The binder covered a mostly helical face of the target, a putative PIN-family toxin from a toxin-antitoxin system. The surface ran from a nonpolar patch rimmed by basic side chains, across a helix, to a strand bearing acidic ones.

Target sequence: MKVVLDTNTLVSATIAKGNEFELLRKARNNEFELILSLGILDEFEDVISRKRFGYGKESINRAVDAIIGIAEIVEPTEKIDVIKEDPDDNKILECALCGKVDYIVSGDHHLFDLEEYMGIKIVRTRKMLEILEKD

Starting binder sequence: SLPLEEFINDMSDEEMEQLIKYLKEIKKENPGLSKEEIRKLVREKVKNKSPDYRSAARLILFRLQ

All structures and all gains or losses in binding came from computation, not experiment.

The binder's first helix and adjoining loops lay on the patch formed by target Thr14, Ile15, Phe21, Leu24 and Ala66. Its fourth helix ran from target Arg28 over Ile68 and Gly69, and its third faced target Glu72. Every swap was made in the binder, on the best design up to that point, called the parent.

F7K, in the first helix, was predicted to impair binding. Binder Phe7 had rested against target Phe21, Leu24, Arg25, Arg28 and Ile70, whereas lysine only grazed Arg28. A flexible, positive side chain was probably a poor substitute for a ring in a greasy site edged by arginines.

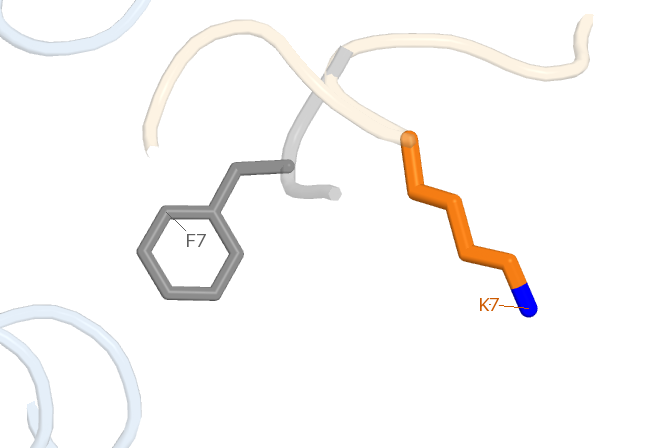
F7K, with the old binder laid onto the new pose, the old side chain gray and the new one orange; target residues, blue in these close-ups, are too distant to appear here. In every panel, a dashed line is a polar contact in that particular model; the discussion ignores those that don't recur across predictions.

E5K and F62L together had a negative predicted effect. In the first helix, Glu5 had hydrogen-bonded to target Ser59 and paired with Arg62, and lysine found no lasting partner. In the fourth, leucine kept target Ile68 but lost Phe62's contacts with Leu38 and Ile73. Either the charge reversal or the smaller side chain could have been responsible.

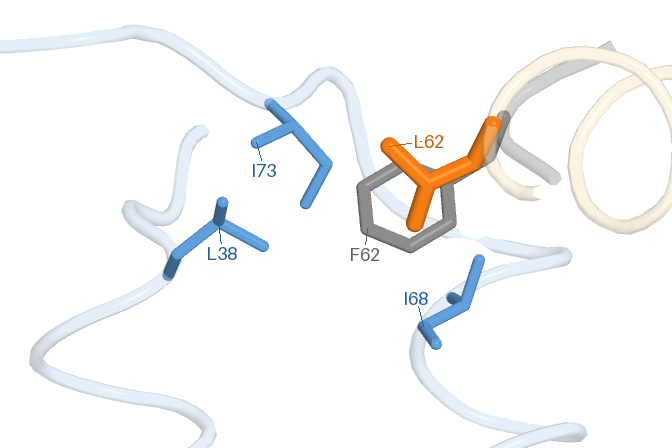
F62L with target Leu38, Ile68 and Ile73.

E6I left predicted affinity about the same. This first-helix position exchanged a salt bridge to target Lys17 for nonpolar contact with Phe21, apparently an even trade. The parent was retained.

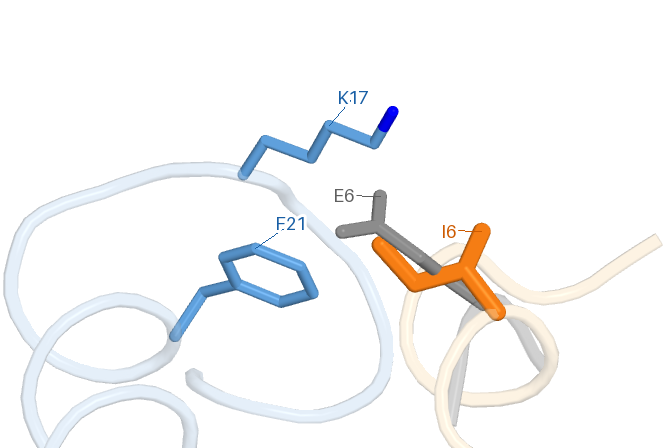
E6I with target Lys17 and Phe21.

Predicted affinity was lower with L59F, in the fourth helix. Leucine had touched target Asp65 and Ile68, but the ring reached only Asp65, and binder Glu5 lost its hydrogen bond to target Ser59. The rigid ring may have fitted the helix surface less well despite its larger area.

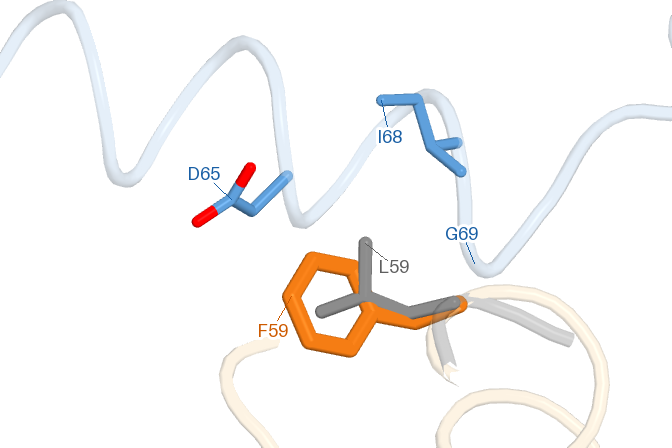
L59F with target Asp65, Ile68 and Gly69.

Combining E6M with I8K made little predicted difference, and neither was kept. Methionine, like isoleucine before it, gave up target Lys17 for Phe21. In the loop after the first helix, lysine lost Ile8's contact with target Arg62, suggesting that this contact was minor or its loss was offset.

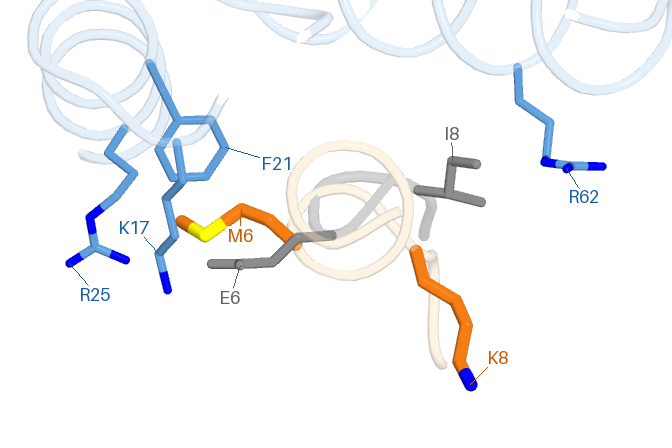
E6M and I8K with target Lys17, Phe21, Arg25 and Arg62.

F62P was predicted to impair binding severely. Binder Phe62 had spanned target Leu38, Ile68 and Ile73, and with proline the binder could not be placed reliably. Proline removed the ring and the backbone NH needed for helical hydrogen bonding, so it may also have distorted the fourth helix.

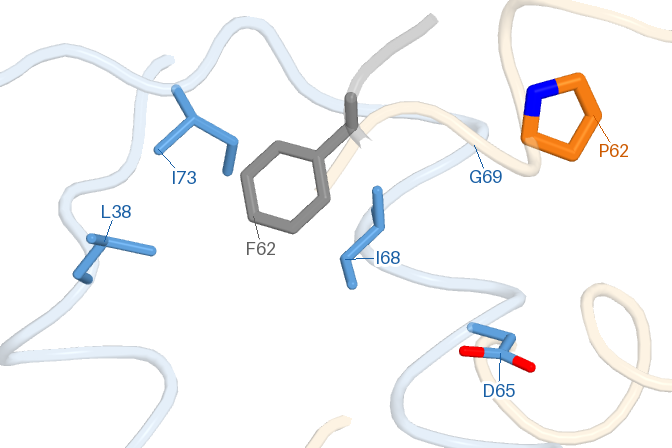
F62P laid onto the parent's pose, with target Leu38, Ile68 and Ile73 among the residues drawn.

For P51Y, the predicted effect was strongly negative. Pro51 had sat at the start of the fourth helix against target Arg28, and the tyrosine variant gave no trustworthy binding geometry. Proline often favors a helix's first turn, but the contacts could not establish whether its loss mattered here.

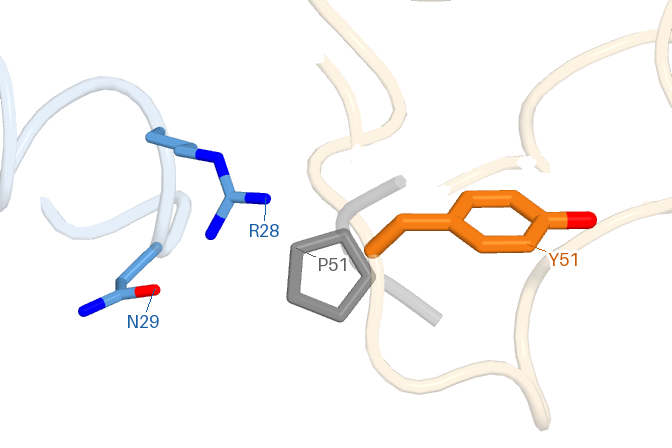
P51Y laid onto the parent's pose, with target Arg28 and Asn29.

R58F gave a much lower predicted affinity. From the fourth helix, Arg58 had lain across target Gly69 and Ile70, hydrogen-bonded to the Ala71 backbone and formed a salt bridge with Glu72. Phenylalanine retained only Gly69. The site seemed to need arginine's pairing of a long stem with a charged, hydrogen-donating tip.

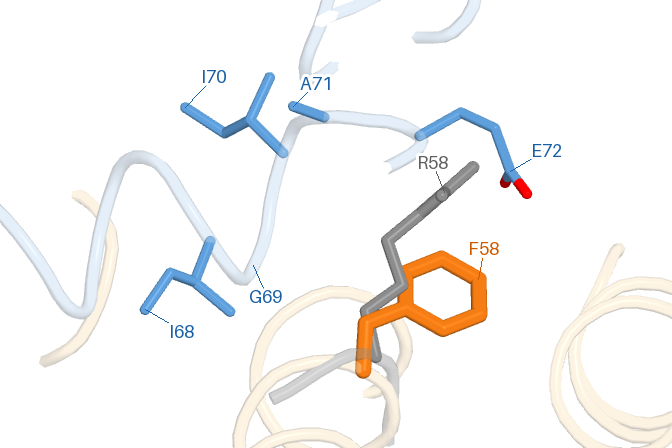
R58F with target Ile68, Gly69, Ile70, Ala71 and Glu72.

R39Q, in the third helix, was predicted to improve binding, and this design became the parent. Glutamine gave up arginine's salt bridge to target Glu72 but stayed against that residue and hydrogen-bonded to the Ile73 backbone. Binder Lys35 also gained a salt bridge to target Glu75. With binder Arg43 and Arg58 already near Glu72, a neutral amide bonding to the strand was plausibly more useful than another positive charge.

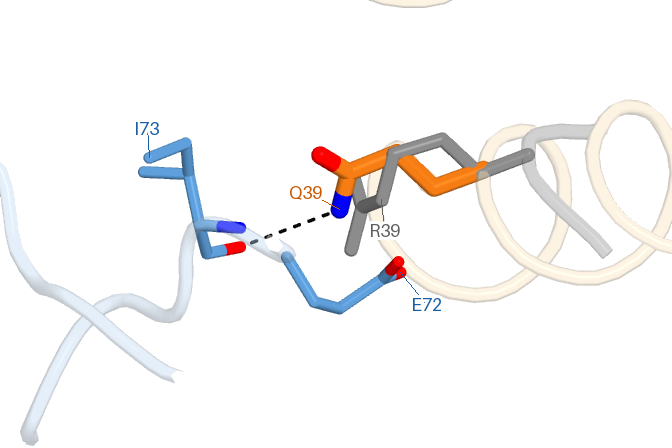
R39Q with target Glu72 and Ile73.

L4I had a positive predicted effect and was carried forward alongside R39Q. In the parent's first helix, Leu4 touched target Thr14, Ala63 and Ala66. Isoleucine kept these, added Leu24 and Ile67, and formed a main-chain hydrogen bond with the Thr14 backbone. Branching at the beta carbon probably seated both side chain and backbone more snugly.

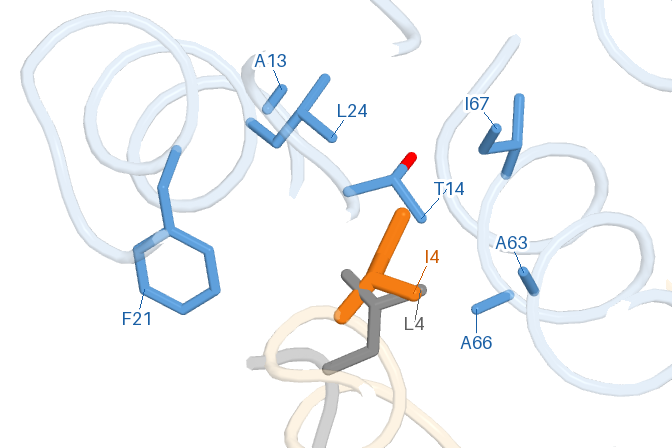
L4I with target Thr14, Leu24, Ala63, Ala66 and Ile67 among the residues drawn.

Predicted binding was essentially unchanged by R43S, which was not adopted. In this parent, third-helix Arg43 paired with target Glu33, while serine made no persistent contact. Binder Gln39 and Arg58 also lost contact with target Glu72, and Arg58 its bond to Ala71. The contacts did not explain why these losses cost so little.

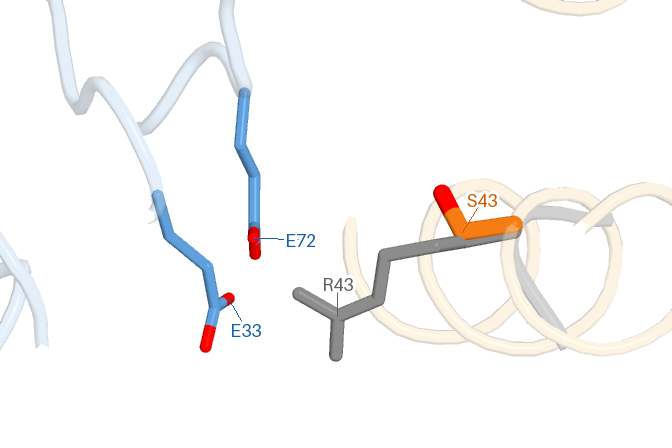
R43S with target Glu33 and Glu72.

P3R, at the start of the first helix, lowered predicted affinity. Arginine preserved proline's contacts with target Ile15, Ala16, Lys17 and Phe21 and even added a backbone hydrogen bond to Thr14, although binder Glu6 lost a salt bridge it had in this parent with target Arg25. Lost rigidity or a positive charge beside Lys17 might have outweighed the gain.

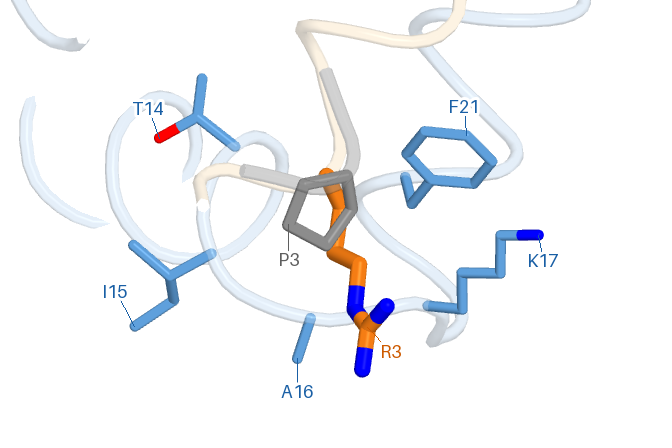
P3R with target Thr14, Ile15, Ala16, Lys17 and Phe21.

The pair L2A and E5Q was predicted to impair binding. In the N-terminal loop, alanine kept target Tyr55 and touched Thr14 but lost leucine's contacts with Ile15 and Ser59. Gln5 hydrogen-bonded to the target Ser59 backbone and still lay against Arg62, without the salt bridge. Reduced nonpolar cover and lost charge were both possible causes.

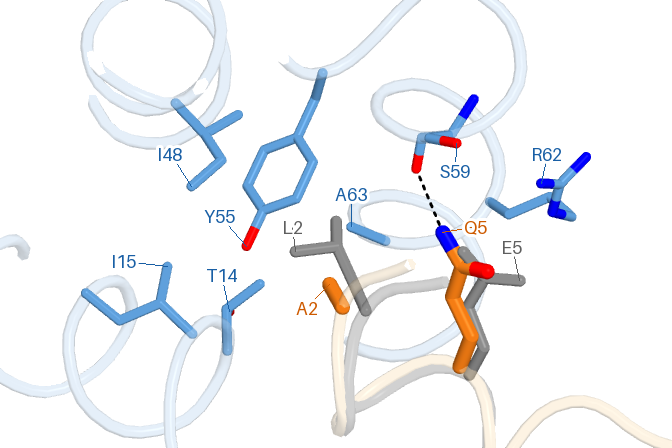
L2A and E5Q with target Thr14, Ile15, Tyr55, Ser59 and Arg62 among the residues drawn.

With I4V and E5D, the predicted effect was neutral, and the parent stood. Valine, also beta-branched, preserved the backbone bond to target Thr14 and contact with Ala63, but fell short of Leu24, Ala66 and Ile67. Aspartate maintained the salt bridge to target Arg62. Branching and charge may therefore have mattered more than length at these positions.

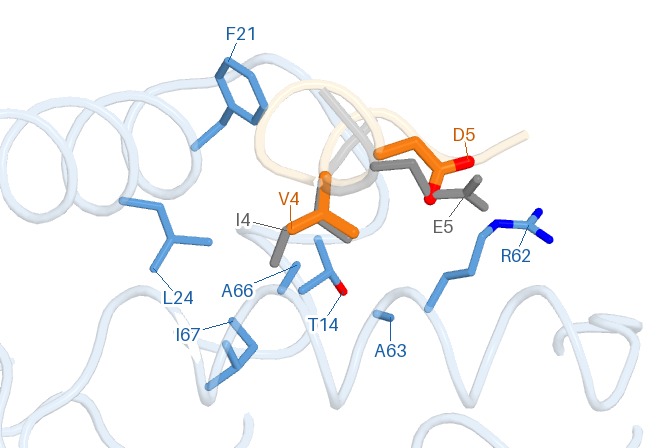
I4V and E5D with target Thr14, Leu24, Arg62 and Ala63 among the residues drawn.

A design carrying I4Y and P51W had lower predicted affinity. Tyrosine lost target Leu24, Ala66, Ile67 and the backbone bond to Thr14, turning toward Ser59 and Arg62, while binder Leu2 lost target Ile15 and Ser59. Trp51 stayed against target Arg28 and hydrogen-bonded to its backbone. Tyrosine may have been too bulky for its pocket, but the swaps' contributions could not be separated.

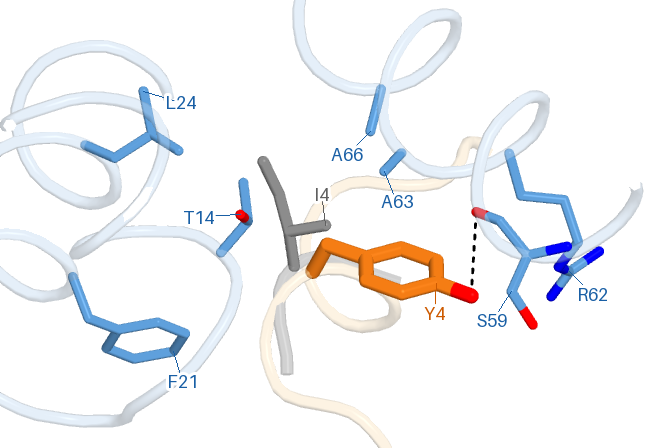
I4Y with target Thr14, Leu24, Ser59, Arg62 and Ala63 among the residues drawn.

I4L combined with S55A had a negative predicted effect. Leucine touched the same target residues as isoleucine but lacked the backbone bond to Thr14, consistent with the earlier comparison at this position. In the fourth helix, alanine stayed against target Gly69 but had no hydroxyl to bond to its backbone. Both missing bonds could have contributed.

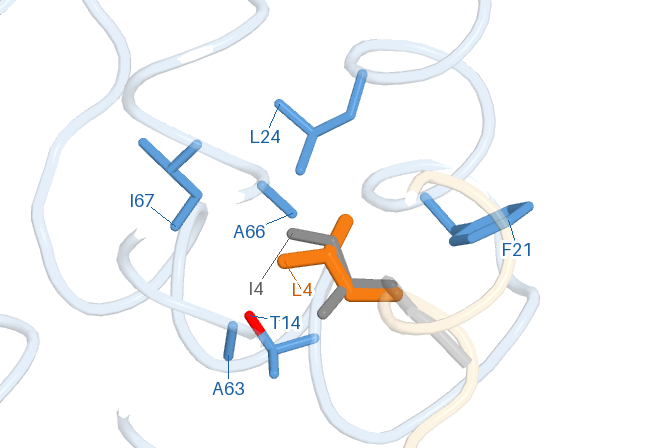
I4L with target Thr14, Phe21, Leu24, Ala63, Ala66 and Ile67.

Predicted affinity fell sharply with F7A and S55N. Alanine abandoned the ring's packing against target Phe21, Leu24, Arg25 and Arg28, leaving a hydrogen bond from its own backbone to Arg28. Asn55 touched target Gly69 without serine's hydrogen bond, and binder Gln39 came away from the target strand. The vacated ring site was a likely cause, though not an isolated one.

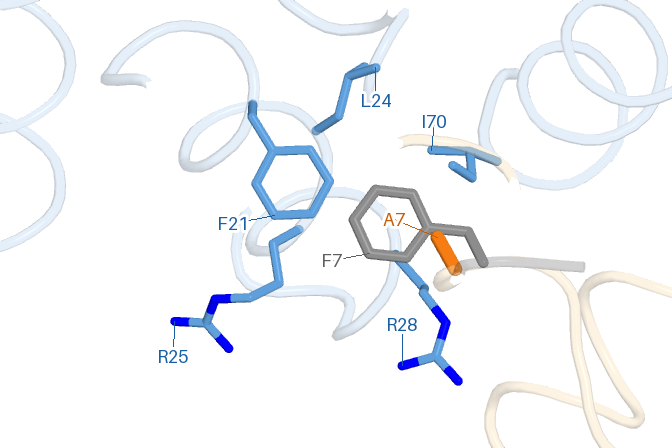
F7A with target Phe21, Leu24, Arg25, Arg28 and Ile70.

F7N alone was predicted to impair binding greatly. Of the ring's target partners, asparagine kept only Arg28. Binder Ile4 also lost its backbone bond to target Thr14, and Glu6 its salt bridge to target Arg25. As with lysine and alanine, the loss of the ring seemed to loosen the first helix's hold on the nonpolar patch.

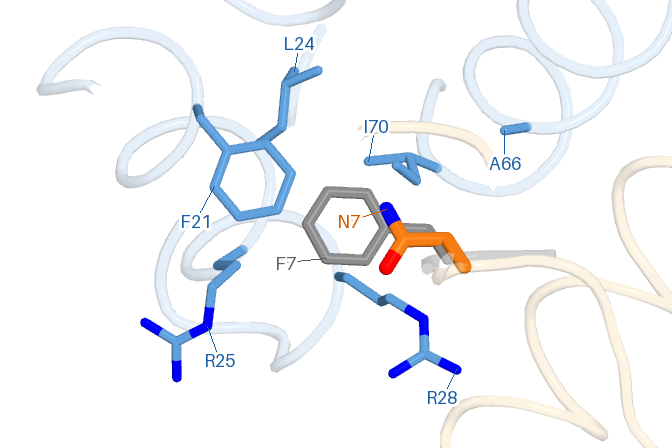
F7N with target Phe21, Leu24, Arg25 and Arg28 among the residues drawn.

N9P, in the loop after the first helix, and M16E, in the second helix, were together predicted to improve binding and were kept. Neither position had sustained contact with the target before or after. Binder Ile8 gained contact with target Ala66, and binder Glu36 with target Val74, while Glu6 lost target Arg25. The benefit was presumably indirect, perhaps from a stiffer loop, but could not be assigned to either swap.

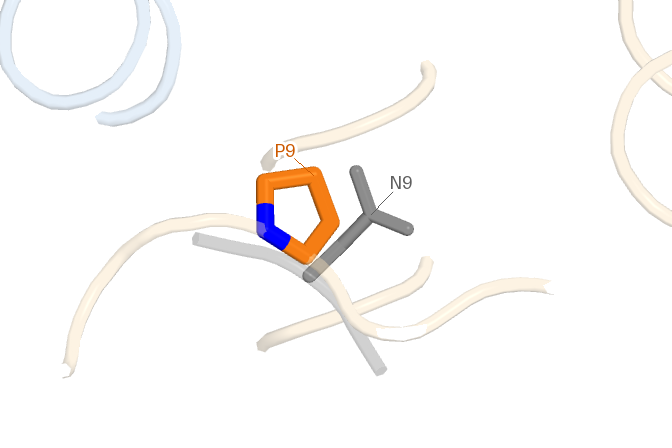
N9P, with no target residue near enough to be drawn.

The best design overall thus carried L4I, N9P, M16E and R39Q. Its predicted affinity was much higher than the starting binder's, and its interface was modelled with confidence.

Final binder sequence: SLPIEEFIPDMSDEEEEQLIKYLKEIKKENPGLSKEEIQKLVREKVKNKSPDYRSAARLILFRLQ

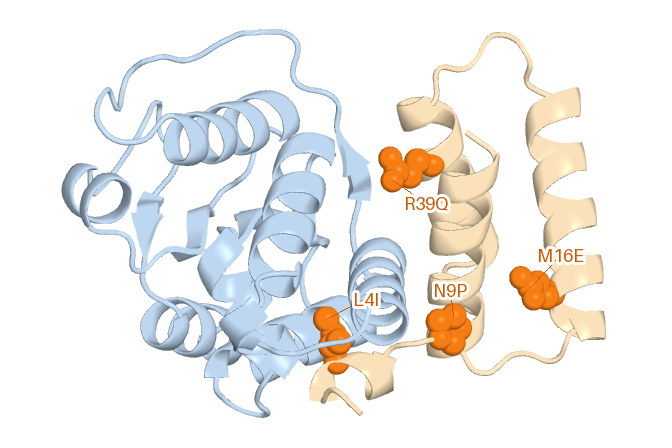
The final complex, with the target pale blue, the binder pale orange and the side chains that differ from the start as orange spheres.

On the target's nonpolar patch, the predictions favored an aromatic ring at binder position 7, against target Phe21 and Leu24, and a beta-branched aliphatic residue at position 4, with its backbone bonded to target Thr14. Proline was preferred at binder position 3. Evidence from paired swaps also pointed to leucine at position 2 and an acid at position 5, facing target Arg62.

Along the fourth helix, the predictions favored Arg58 reaching target Ala71 and Glu72, Leu59 against target Ile68, and Phe62 spanning target Leu38, Ile68 and Ile73. They also supported Pro51 and, less directly, the small hydroxyl of Ser55 over target Gly69. At binder position 39, a neutral amide bonded to the target strand was preferred to arginine. Binder positions 6 and 43 tolerated loss of their salt bridges, and Pro9 with Glu16 appeared to help from outside the interface.

The changes to avoid, on these predictions, were small or polar residues at binder position 7, arginine at position 3, aromatic rings at positions 51, 58 and 59 and possibly 4, and proline at position 62.